Q: The target is a DUF4974 domain-containing protein from an uncultured *Duncaniella* species, and the sequence may be a single domain of it. The binder is an antibody Fv.
Target: MFENQPLRCIMRDLSRWYDFDYEFADSDIEEIIFLGSIPRYSDFTIAVSIIEKCSGLRISIRDGKVYIQRK
Starting heavy and light chains: VH: QVQLQQWGAGLLKPSETLSLTCAVYGVSLSLSNNYWIRQPPGKGLEWIGEINHRGRANYNPSLKSRVTISVDTSKNQFSLKLSSVTAADTAVYYCARLILITDEDGNTIEEIWGQGTMVTVSS VL: DIQMTQSPSSLSASVGDRVTITCRASQSIIIYLNWYQQKPGKAPKLLIYAADDLASGVPSRFSGSGSGTDFTLTISSLQPEDFATYYCQQFYDIPLTFGQGTKLEIK

Predicted complex (target, then binder):
């Protein structure tokens, strides 16, 4: 389970688990607390959907890299 | 359009090795797991396992001793080998993966399946 | 392994009916459940993921609900193309497991 930590920590852990690169658009975003949970064996696409739903942020993917930004 | 196409031998004798390949078109193998799922005739679905683009695989414990899933990123393909087959392995075998669909309100999900391969193990 | 039990095993319904199919997990899976539709000779199609989220391109007459061990798929007004077999599937833990299926037939 990936849960209940700053998005900085969540994205770091997900990046290691799913093998992807990422970038936050703003440092303030990094400290938002993720109040959801993600099972370790969930698909990456479902994990992205859960993060967007719980955080209210936009996640986009360009050239295999994940970008986290405000809507 | 994202599309999965699969192929491999459909008729096997007991003790042979099942070998199937799935080609992914329209999206890279990265950023999702790539799945193998089977369905015996007239019965439900069984998850065989999954693999990511780096070769990290997870297998159904009931099959783990006999199953290997592999990835070839240069061909954008992944494959299934199931050794020592018996009549109990007769099923339609599918490959599948999820993709993100981005719209103006965010991301949604679609799952894309291969066409299926009927594998029959003779008695 | 987490066992998924669907009810009913089969049902008959008419076009326009509201149809409800249930799925029970052998332990709590929180919300980590998908619903699939499968027509004869075809691969399954994802309808609902994570209990209540509609997959891309799926008509809004399909909806999901539930959490913990009890989950429901609802079709608000049955259409001719909805006659199929429906499966639930959990992704809380490996092995990923499916329910035994619910066959929806025309009355």
């Amino acid at each position: 389970m990936f849960e209940n930590q700053p998005l900085r920590c969540i994205m770091r852990d997900l990046s290691r688990w799913y093998d992807f690169d990422y970038e936050f658009a703003d440092s303030d975003i990094e400290e938002i607390i993720f109040l959801g949970s993600i099972p370790r064996y969930s698909d990456f696409t479902i994990a992205v959907s859960i993060i967007e739903k719980c955080s209210g942020l936009r996640i986009s993917i360009r050239d295999g890299k994940v970008y986290i930004q405000r809507k | 359009q994202v599309q999965l196409q699969q192929w491999g031998a459909g008729l096997l004798k007991p003790s042979e090795t099942l070998s199937l390949t799935c080609a992914v078109y329209g999206v890279s193998l990265s950023l999702s797991n790539n799945y193998w799922i089977r369905q015996p005739p007239g019965k439900g679905l069984e998850w065989i396992g999954e693999i990511n683009h780096r070769g990290r695989a997870n297998y159904n414990p009931s099959l783990k001793s006999r199953v290997t899933i592999s990835v070839d990123t240069s061909k954008n393909q992944f494959s299934l080998k199931l050794s020592s087959v018996t009549a109990a392995d007769t099923a339609v075998y599918y490959c599948a993966r999820l993709i993100l669909i981005t719209d103006e309100d965010g991301n949604t999900i679609e799952e894309i399946w291969g066409q299926g391969t009927m594998v029959t193990v003779s008695s | 392994d987490i066992q998924m039990t669907q009810s009913p095993s089969s049902l008959s319904a008419s076009v326009g009916d509201r149809v409800t199919i249930t799925c029970r997990a052998s332990q709590s899976i929180i919300i980590y459940l998908n619903w699939y539709q499968q027509k004869p000779g075809k691969a399954p199609k994802l309808l609902i993921y994570a209990a209540d989220d509609l997959a891309s391109g799926v008509p809004s007459r399909f909806s999901g609900s539930g959490s913990g061990t009890d989950f429901t798929l609802t079709i608000s007004s049955l259409q001719p193309e909805d006659f199929a077999t429906y499966y639930c599937q959990q992704f809380y833990d490996i092995p990923l497991t499916f329910g035994q299926g619910t066959k929806l037939e025309i009355k």
Where on the target does this antibody sit?

A: On a mixed surface: helical residues 16 to 18 and 44 to 53, strand residues 58 to 61, and the loops around D19 and P39. Greasy residues such as F20, F44, I46 and I61 lie among acids (D19, D43, E52) and bases (K53, R58). The heavy chain covers much of this and the light chain reaches P39, I50 and K53. Numbering here runs sequentially along each chain, with H: and L: marking antibody residues. Both the structures and the verdicts on binding are computed, the verdicts coming from how well predicted interfaces score; none of it is measured.

Q: Take that antibody as the template. What does D to L at position L:93, in CDR-L3, do?

A: Computed binding goes down, so the template stays. D93 only grazes target Y41, and L93 finds no steady contact at all. H:N58 also loses its packing against Y41. A likely cost is swapping a polar side chain for a greasy one that gains no greasy partner.

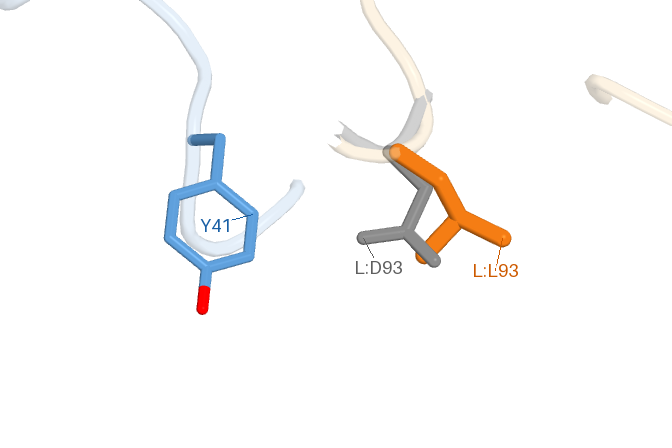
D to L at position L:93, with the old side chain in gray, the new one in orange and target Y41 in blue. In every panel, a dashed line is a polar contact in that particular model; the discussion ignores those that don't recur across predictions.

Q: And T to E at position H:102, in CDR-H3?

A: Up goes computed binding, and this mutant becomes the template. T102 has no steady target contact, whereas E102 rests against target S60 and its side chain hydrogen-bonds to the backbone of I61. Nearby, H:L100 now touches I61 and the backbone of H:D103 bonds to R58, while L:Y92 lets go of M1. Glutamate's longer, polar side chain probably reaches partners that threonine cannot.

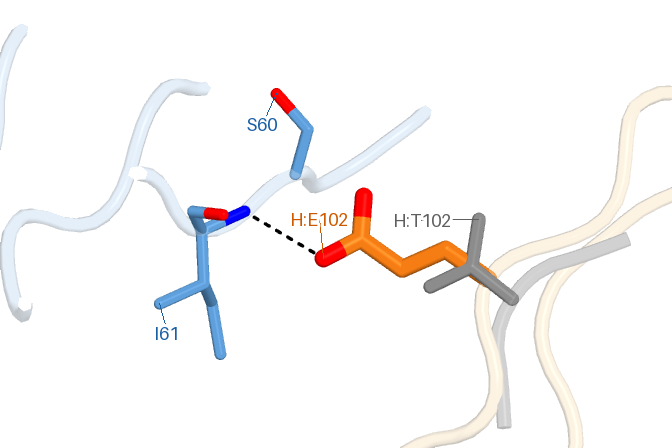
T to E at position H:102, beside target S60 and I61.

Q: The next mutant has four mutations: N to F at H:33, N to R at H:107, I to V at H:109 and Y to R at L:32. How does it fare?

A: Computed binding goes down sharply, and the template is kept. The prediction settles on no reliable arrangement, so the new contacts can't be read. What is at stake is clear from the template: the backbone of H:N33 bonds to target D43, and the side chain of H:N107 bonds to E52 and to the backbone of I59. H:I109 lies on T45 and I46, and L:Y32 covers M1, P39 and I50 while bonding to S37. With four mutations at once, the blame can't be divided.

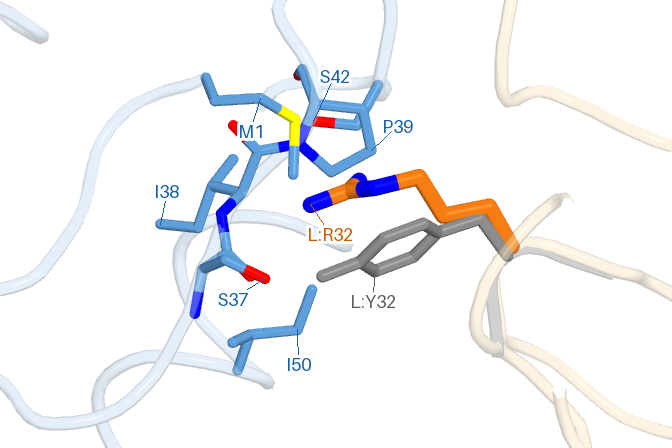
Y to R at position L:32, laid onto the earlier design's pose near target M1, S37, I38, P39, S42 and I50.

Q: What about N to I at position H:33 by itself?

A: It lowers computed binding, so the template is unchanged. The contacts don't explain why. I33 keeps the backbone hydrogen bond to target D43, H:R54 gains a salt bridge with D19, and L:Y92 regains M1.

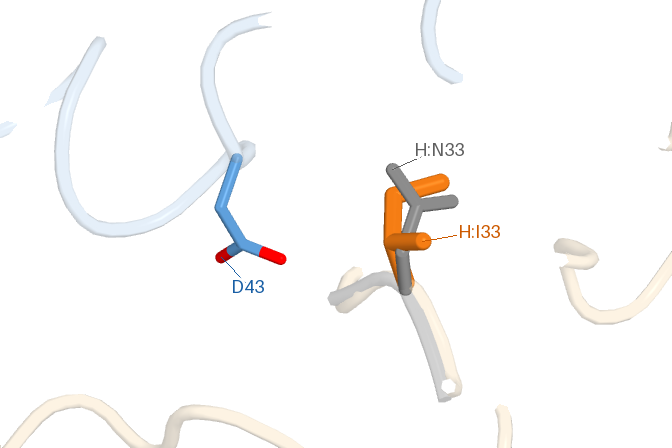
N to I at position H:33, next to target D43.

Q: Then a mutant with R to S at H:54, I to L at H:99, D to E at H:103 and I to T at L:94?

A: Down again, and the mutant is set aside. S54 hydrogen-bonds to target D19, where R54 packs against it. L99 grazes T45 just as I99 does, and E103 keeps the backbone bond to R58. T94 loses the contact I94 makes with Y41. Elsewhere H:N52 drops its bond to D19 and H:R56 its bond to the backbone of W17, though L:Y92 gains M1. Losing arginine's positive charge near acidic D19 may contribute, but the four mutations can't be separated.

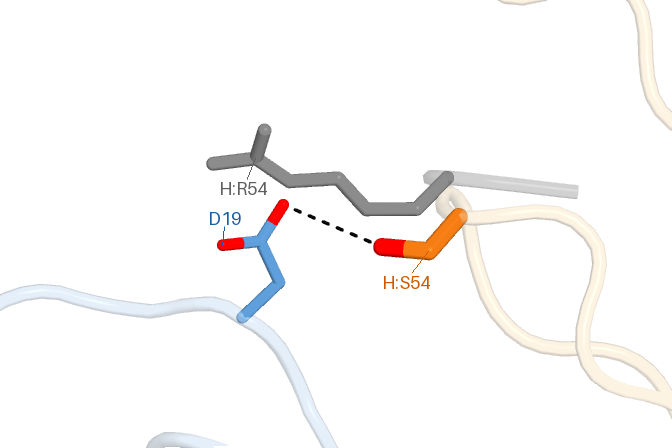
R to S at position H:54, facing target D19.

Q: How do D to I at L:53 and D to W at L:93 do together?

A: Computed binding holds steady, which isn't enough to replace the template. I53 gives up a salt bridge with target K53 and packs against that lysine instead. W93 lies on Y41, which D93 only grazes. The backbone of H:N107 gains a bond to E52 as that of H:E104 loses one to R58. Perhaps the new packing offsets the lost charge pairing.

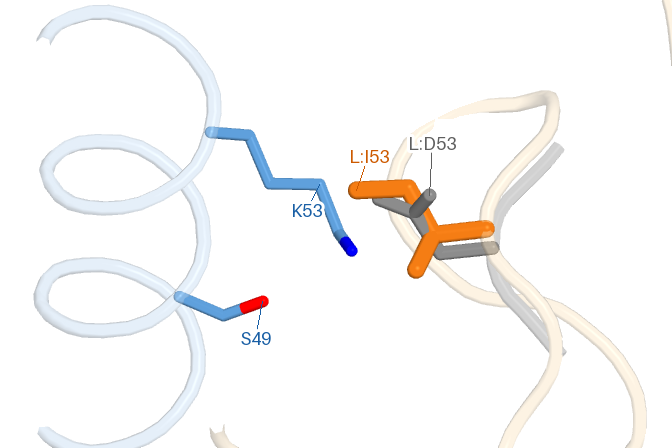
D to I at position L:53, near target S49 and K53.

Q: Next, D to M at H:105 with I to T at H:109?

A: Computed binding goes down and the template stands. I109 packs firmly on target T45 and I46; T109 only brushes them and S49. M105 loses a light touch on R58. Further off, H:L31 leaves G64, H:H53 loses its bond to the backbone of D19, and H:E104 loses its backbone bond to R58, with contact to M1 from L:Y92 the one gain. Threonine is smaller and more polar than isoleucine, which plausibly weakens the greasy contact, though the paired mutation may matter too.

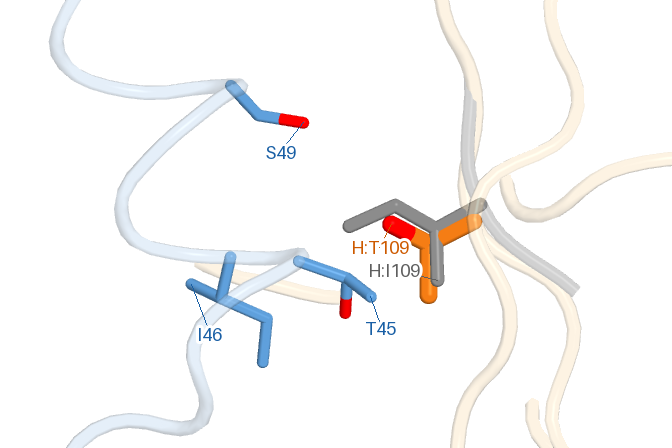
I to T at position H:109, over target T45, I46 and S49.

Q: And N to T at position H:58, in CDR-H2?

A: No real change in computed binding, so the template carries on. T58 packs on target Y41 as N58 does. H:R56 gains a salt bridge with D19, while H:E104 loses its backbone bond to R58 and L:Y49 its packing on S49. Two small polar side chains seem interchangeable here.

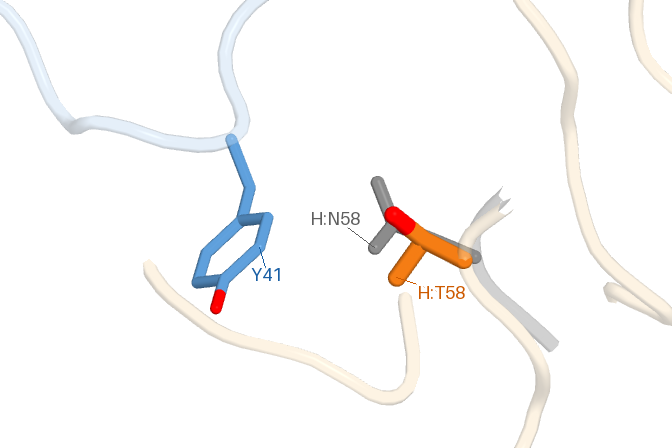
N to T at position H:58, against target Y41.

Q: What if L to F at H:31 is combined with I to Y at H:109?

A: That drives computed binding far down, and the template stays put. F31 keeps L31's contacts with target F20, F44, I61 and G64 and adds V66. Y109 stays on T45, adds S49 and side-chain bonds to E52 and the backbone of S49, but leaves I46. Around them, H:S32 trades its bond to D43 for one to T45, and H:N52 and H:H53 lose their bonds to D19. The larger rings may disturb the neighbors' fit, but the contacts alone don't account for so large a fall.

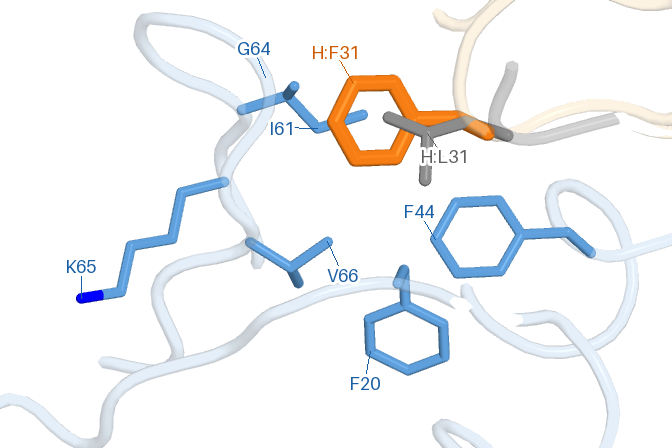
L to F at position H:31, among target F20, F44, I61, G64, K65 and V66.

Q: Another mutant carries L to Y at H:31, E to D at H:102, I to V at L:30 and D to H at L:93. Its result?

A: Computed binding goes down; the template is retained. Y31 keeps L31's packing and adds a side-chain bond to the backbone of target G64. D102 forms a salt bridge with R58 but abandons S60 and I61. V30 and H93 have no steady contact, where I30 and D93 had only slight ones with M1 and Y41. H:L100 also leaves I61, and L:F91 leaves P39. Aspartate's shorter side chain may explain the lost reach at H:102, but not necessarily the whole result.

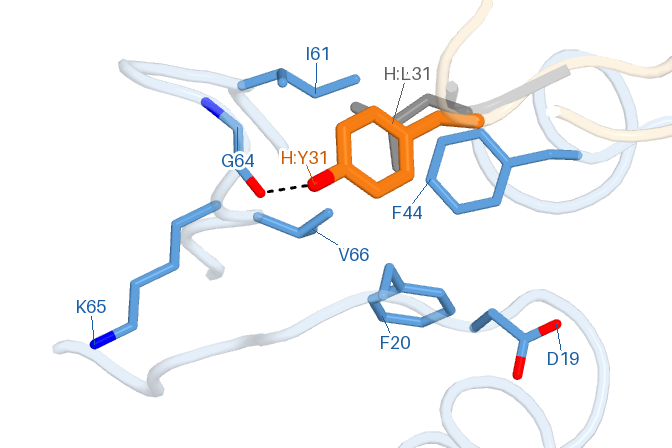
L to Y at position H:31, among target D19, F20, F44, I61, G64, K65 and V66.

Q: Do L to I at H:98 and N to Q at H:107 change much?

A: They lower computed binding, so neither is carried forward. Yet both positions keep their listed contacts: I98 with target D43, T45 and I46, and Q107 with E52 and the backbone of I59. The losses are next door, where H:E102 gives up S60 and I61 and the backbone of H:D103 its bond to R58. Small changes in side-chain shape may unsettle this loop, though which mutation matters is unclear.

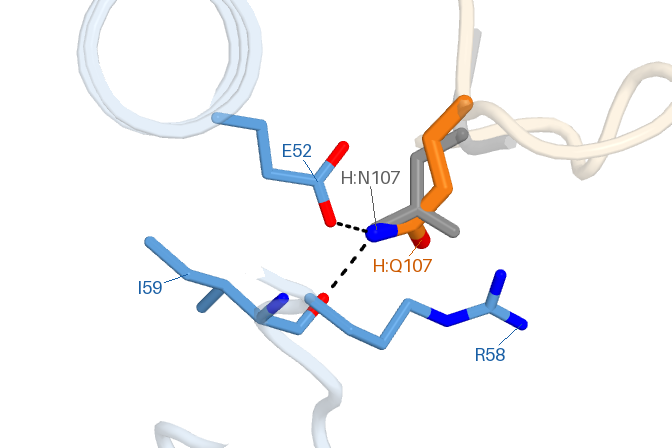
N to Q at position H:107, near target E52, R58 and I59.

Q: And Y to W at position L:92?

A: Computed binding stays level, and so does the template. W92 packs on target M1 and P39, where Y92 only skims P39. The larger ring's extra contact apparently adds little here.

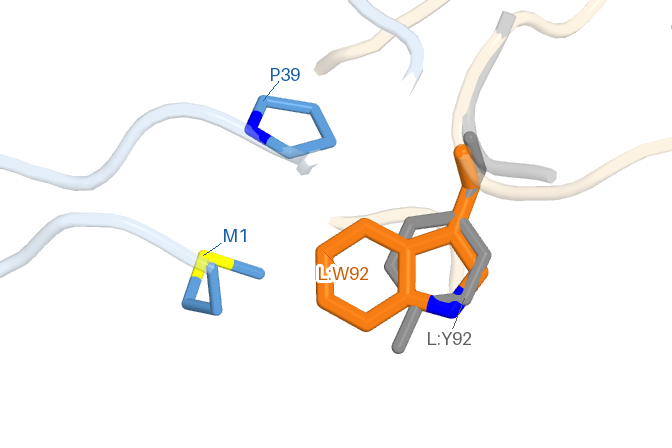
Y to W at position L:92, against target M1 and P39.

Q: Now S to R at H:30, N to I at H:33, G to T at H:106 and F to P at L:91, all in one mutant?

A: Computed binding goes up, and all four mutations enter the template. R30 hydrogen-bonds to the backbone of target D19, where S30 had no steady contact. I33 swaps its backbone bond to D43 for packing, T106 still just touches R58, and P91 keeps I46 but gives up P39 and S42. H:R54 forms a salt bridge with D19, H:H53 shifts its bond from that residue's backbone to D19 itself, and H:S32 gains T45. In exchange, H:N52 loses D19 and H:N58 loses Y41. More positive charge around D19 is a plausible benefit, but no single mutation can be credited. I33 lowered computed binding alone, so its effect may depend on its surroundings.

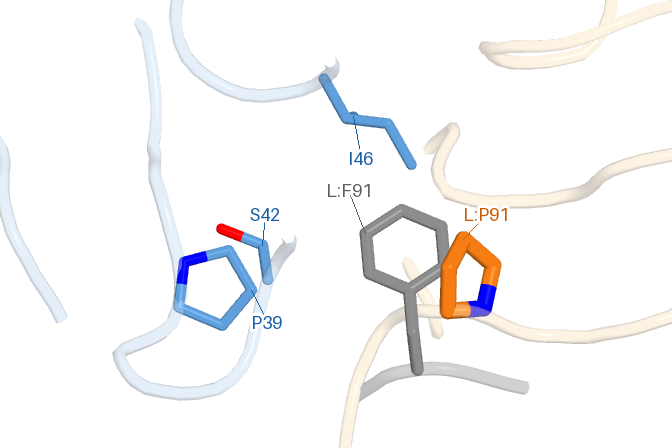
F to P at position L:91, near target P39, S42 and I46.

Q: On that template, what do N to S at H:107 and Y to W at L:32 do?

A: Computed binding drops steeply, and the template holds. N107 bonds to target E52, R58 and the backbone of I59; S107 keeps only E52. W32 still packs on P39, I46 and I50 and adds I38, but loses Y32's contacts with S37, including a bond to its backbone. H:H53 also loses D19, and H:R56 loses W17. Serine's shorter side chain likely costs reach, though the two mutations aren't separated.

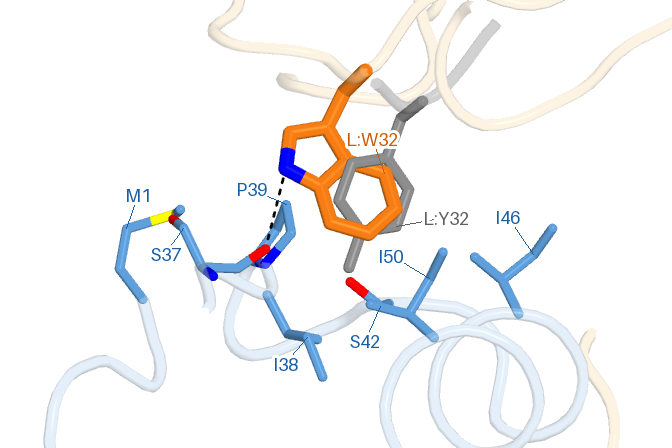
Y to W at position L:32, near target M1, S37, I38, P39, S42, I46 and I50.

Q: And Y to D at H:35 with E to Y at H:102?

A: Far down, with the template untouched. No dependable pose emerges, so the new contacts are unknown. In the template, Y35 hydrogen-bonds to target D43, and E102 holds S60 and the backbone of I61. An aspartate at H:35 would put negative charge near acidic D43, a plausible source of repulsion, but Y102 may share the blame.

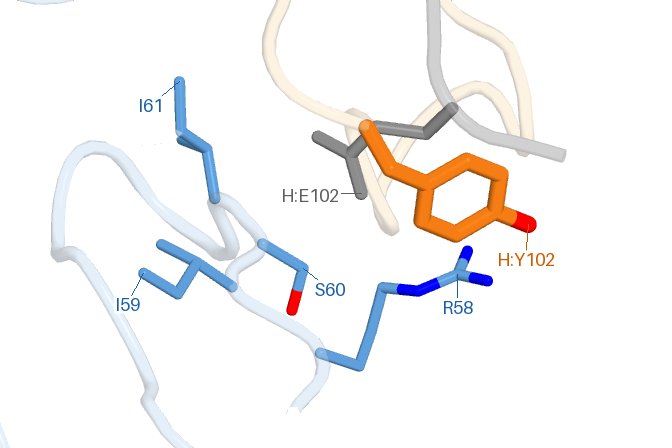
E to Y at position H:102, near target R58, I59, S60 and I61.

Q: How about E to M at H:111 together with I to T at L:94?

A: This pair raises computed binding and becomes the template. Their own contacts don't explain it: position H:111 touches nothing steadily before or after, and T94 gives up I94's packing on target Y41. The gains lie elsewhere. H:R30 now also packs on D19, H:H53 reaches Y18, and H:R54 bonds to the backbone of R16, although H:S32 loses D43 and T45.

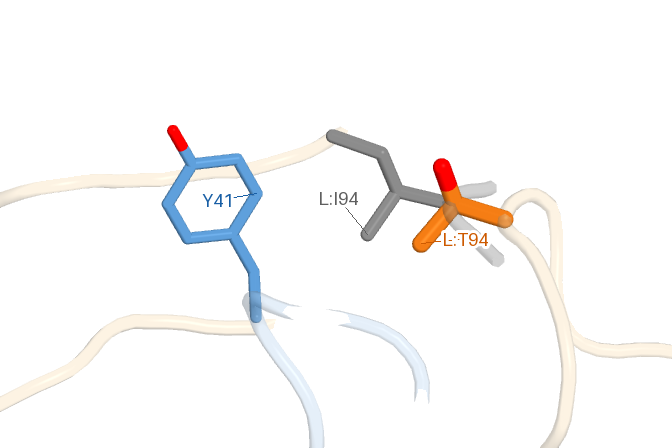
I to T at position L:94, near target Y41.

Q: And D to G at position H:103?

A: Computed binding is essentially unchanged, so the template keeps D103. G103 makes the same backbone bond to target R58, and H:E102 gains a salt bridge with R62. Since that bond comes from the backbone, the side chain probably matters little.

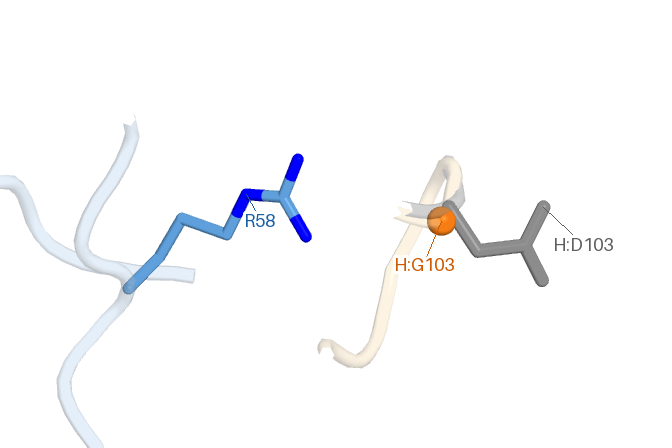
D to G at position H:103, near target R58.

Q: Which design is best overall, then?

A: The template from the E to M at H:111 and I to T at L:94 mutant. Its computed binding is far above the starting antibody's.
Final heavy and light chains: VH: QVQLQQWGAGLLKPSETLSLTCAVYGVSLRLSINYWIRQPPGKGLEWIGEINHRGRANYNPSLKSRVTISVDTSKNQFSLKLSSVTAADTAVYYCARLILIEDEDTNTIEMIWGQGTMVTVSS VL: DIQMTQSPSSLSASVGDRVTITCRASQSIIIYLNWYQQKPGKAPKLLIYAADDLASGVPSRFSGSGSGTDFTLTISSLQPEDFATYYCQQPYDTPLTFGQGTKLEIK

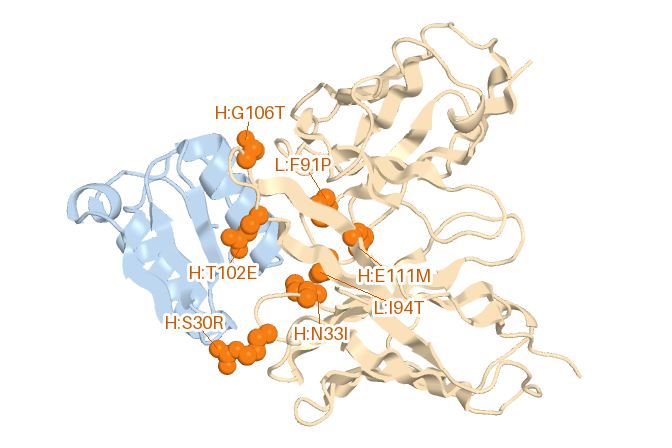
The whole final complex, with the target in pale blue, the binder in pale orange and the side chains that differ from the start as orange spheres.

Q: So what does this target want from a binder?

A: The predictions favor positive charge around target D19, with arginines at H:30 and H:54, and a glutamate at H:102 long enough to reach S60 and I61. Of these, only the glutamate is backed by a mutation tested alone.

They also favor leucine at H:31 against F20, F44 and I61, and isoleucine at H:109 near T45. Asparagine at H:107 links E52, R58 and I59, tyrosine at H:35 meets D43, and tyrosine at L:32 combines packing with a bond to S37. Every replacement tried at these five positions came in a losing mutant, but always with other mutations, so the evidence is suggestive.

Some positions look forgiving. Threonine at H:58, tryptophan at L:92 and glycine at H:103 each leave computed binding level. L:D52 and L:D53 pair with K53, yet isoleucine at L:53 is tolerated alongside tryptophan at L:93. Isoleucine at H:33 depends on context.

What to avoid, on these predictions, is leucine at L:93 and, more tentatively, shortening H:102 or H:107, adding rings at H:31 or H:109, or placing an acid at H:35. Nor is adding contacts a goal in itself: several mutants gain some and still fall.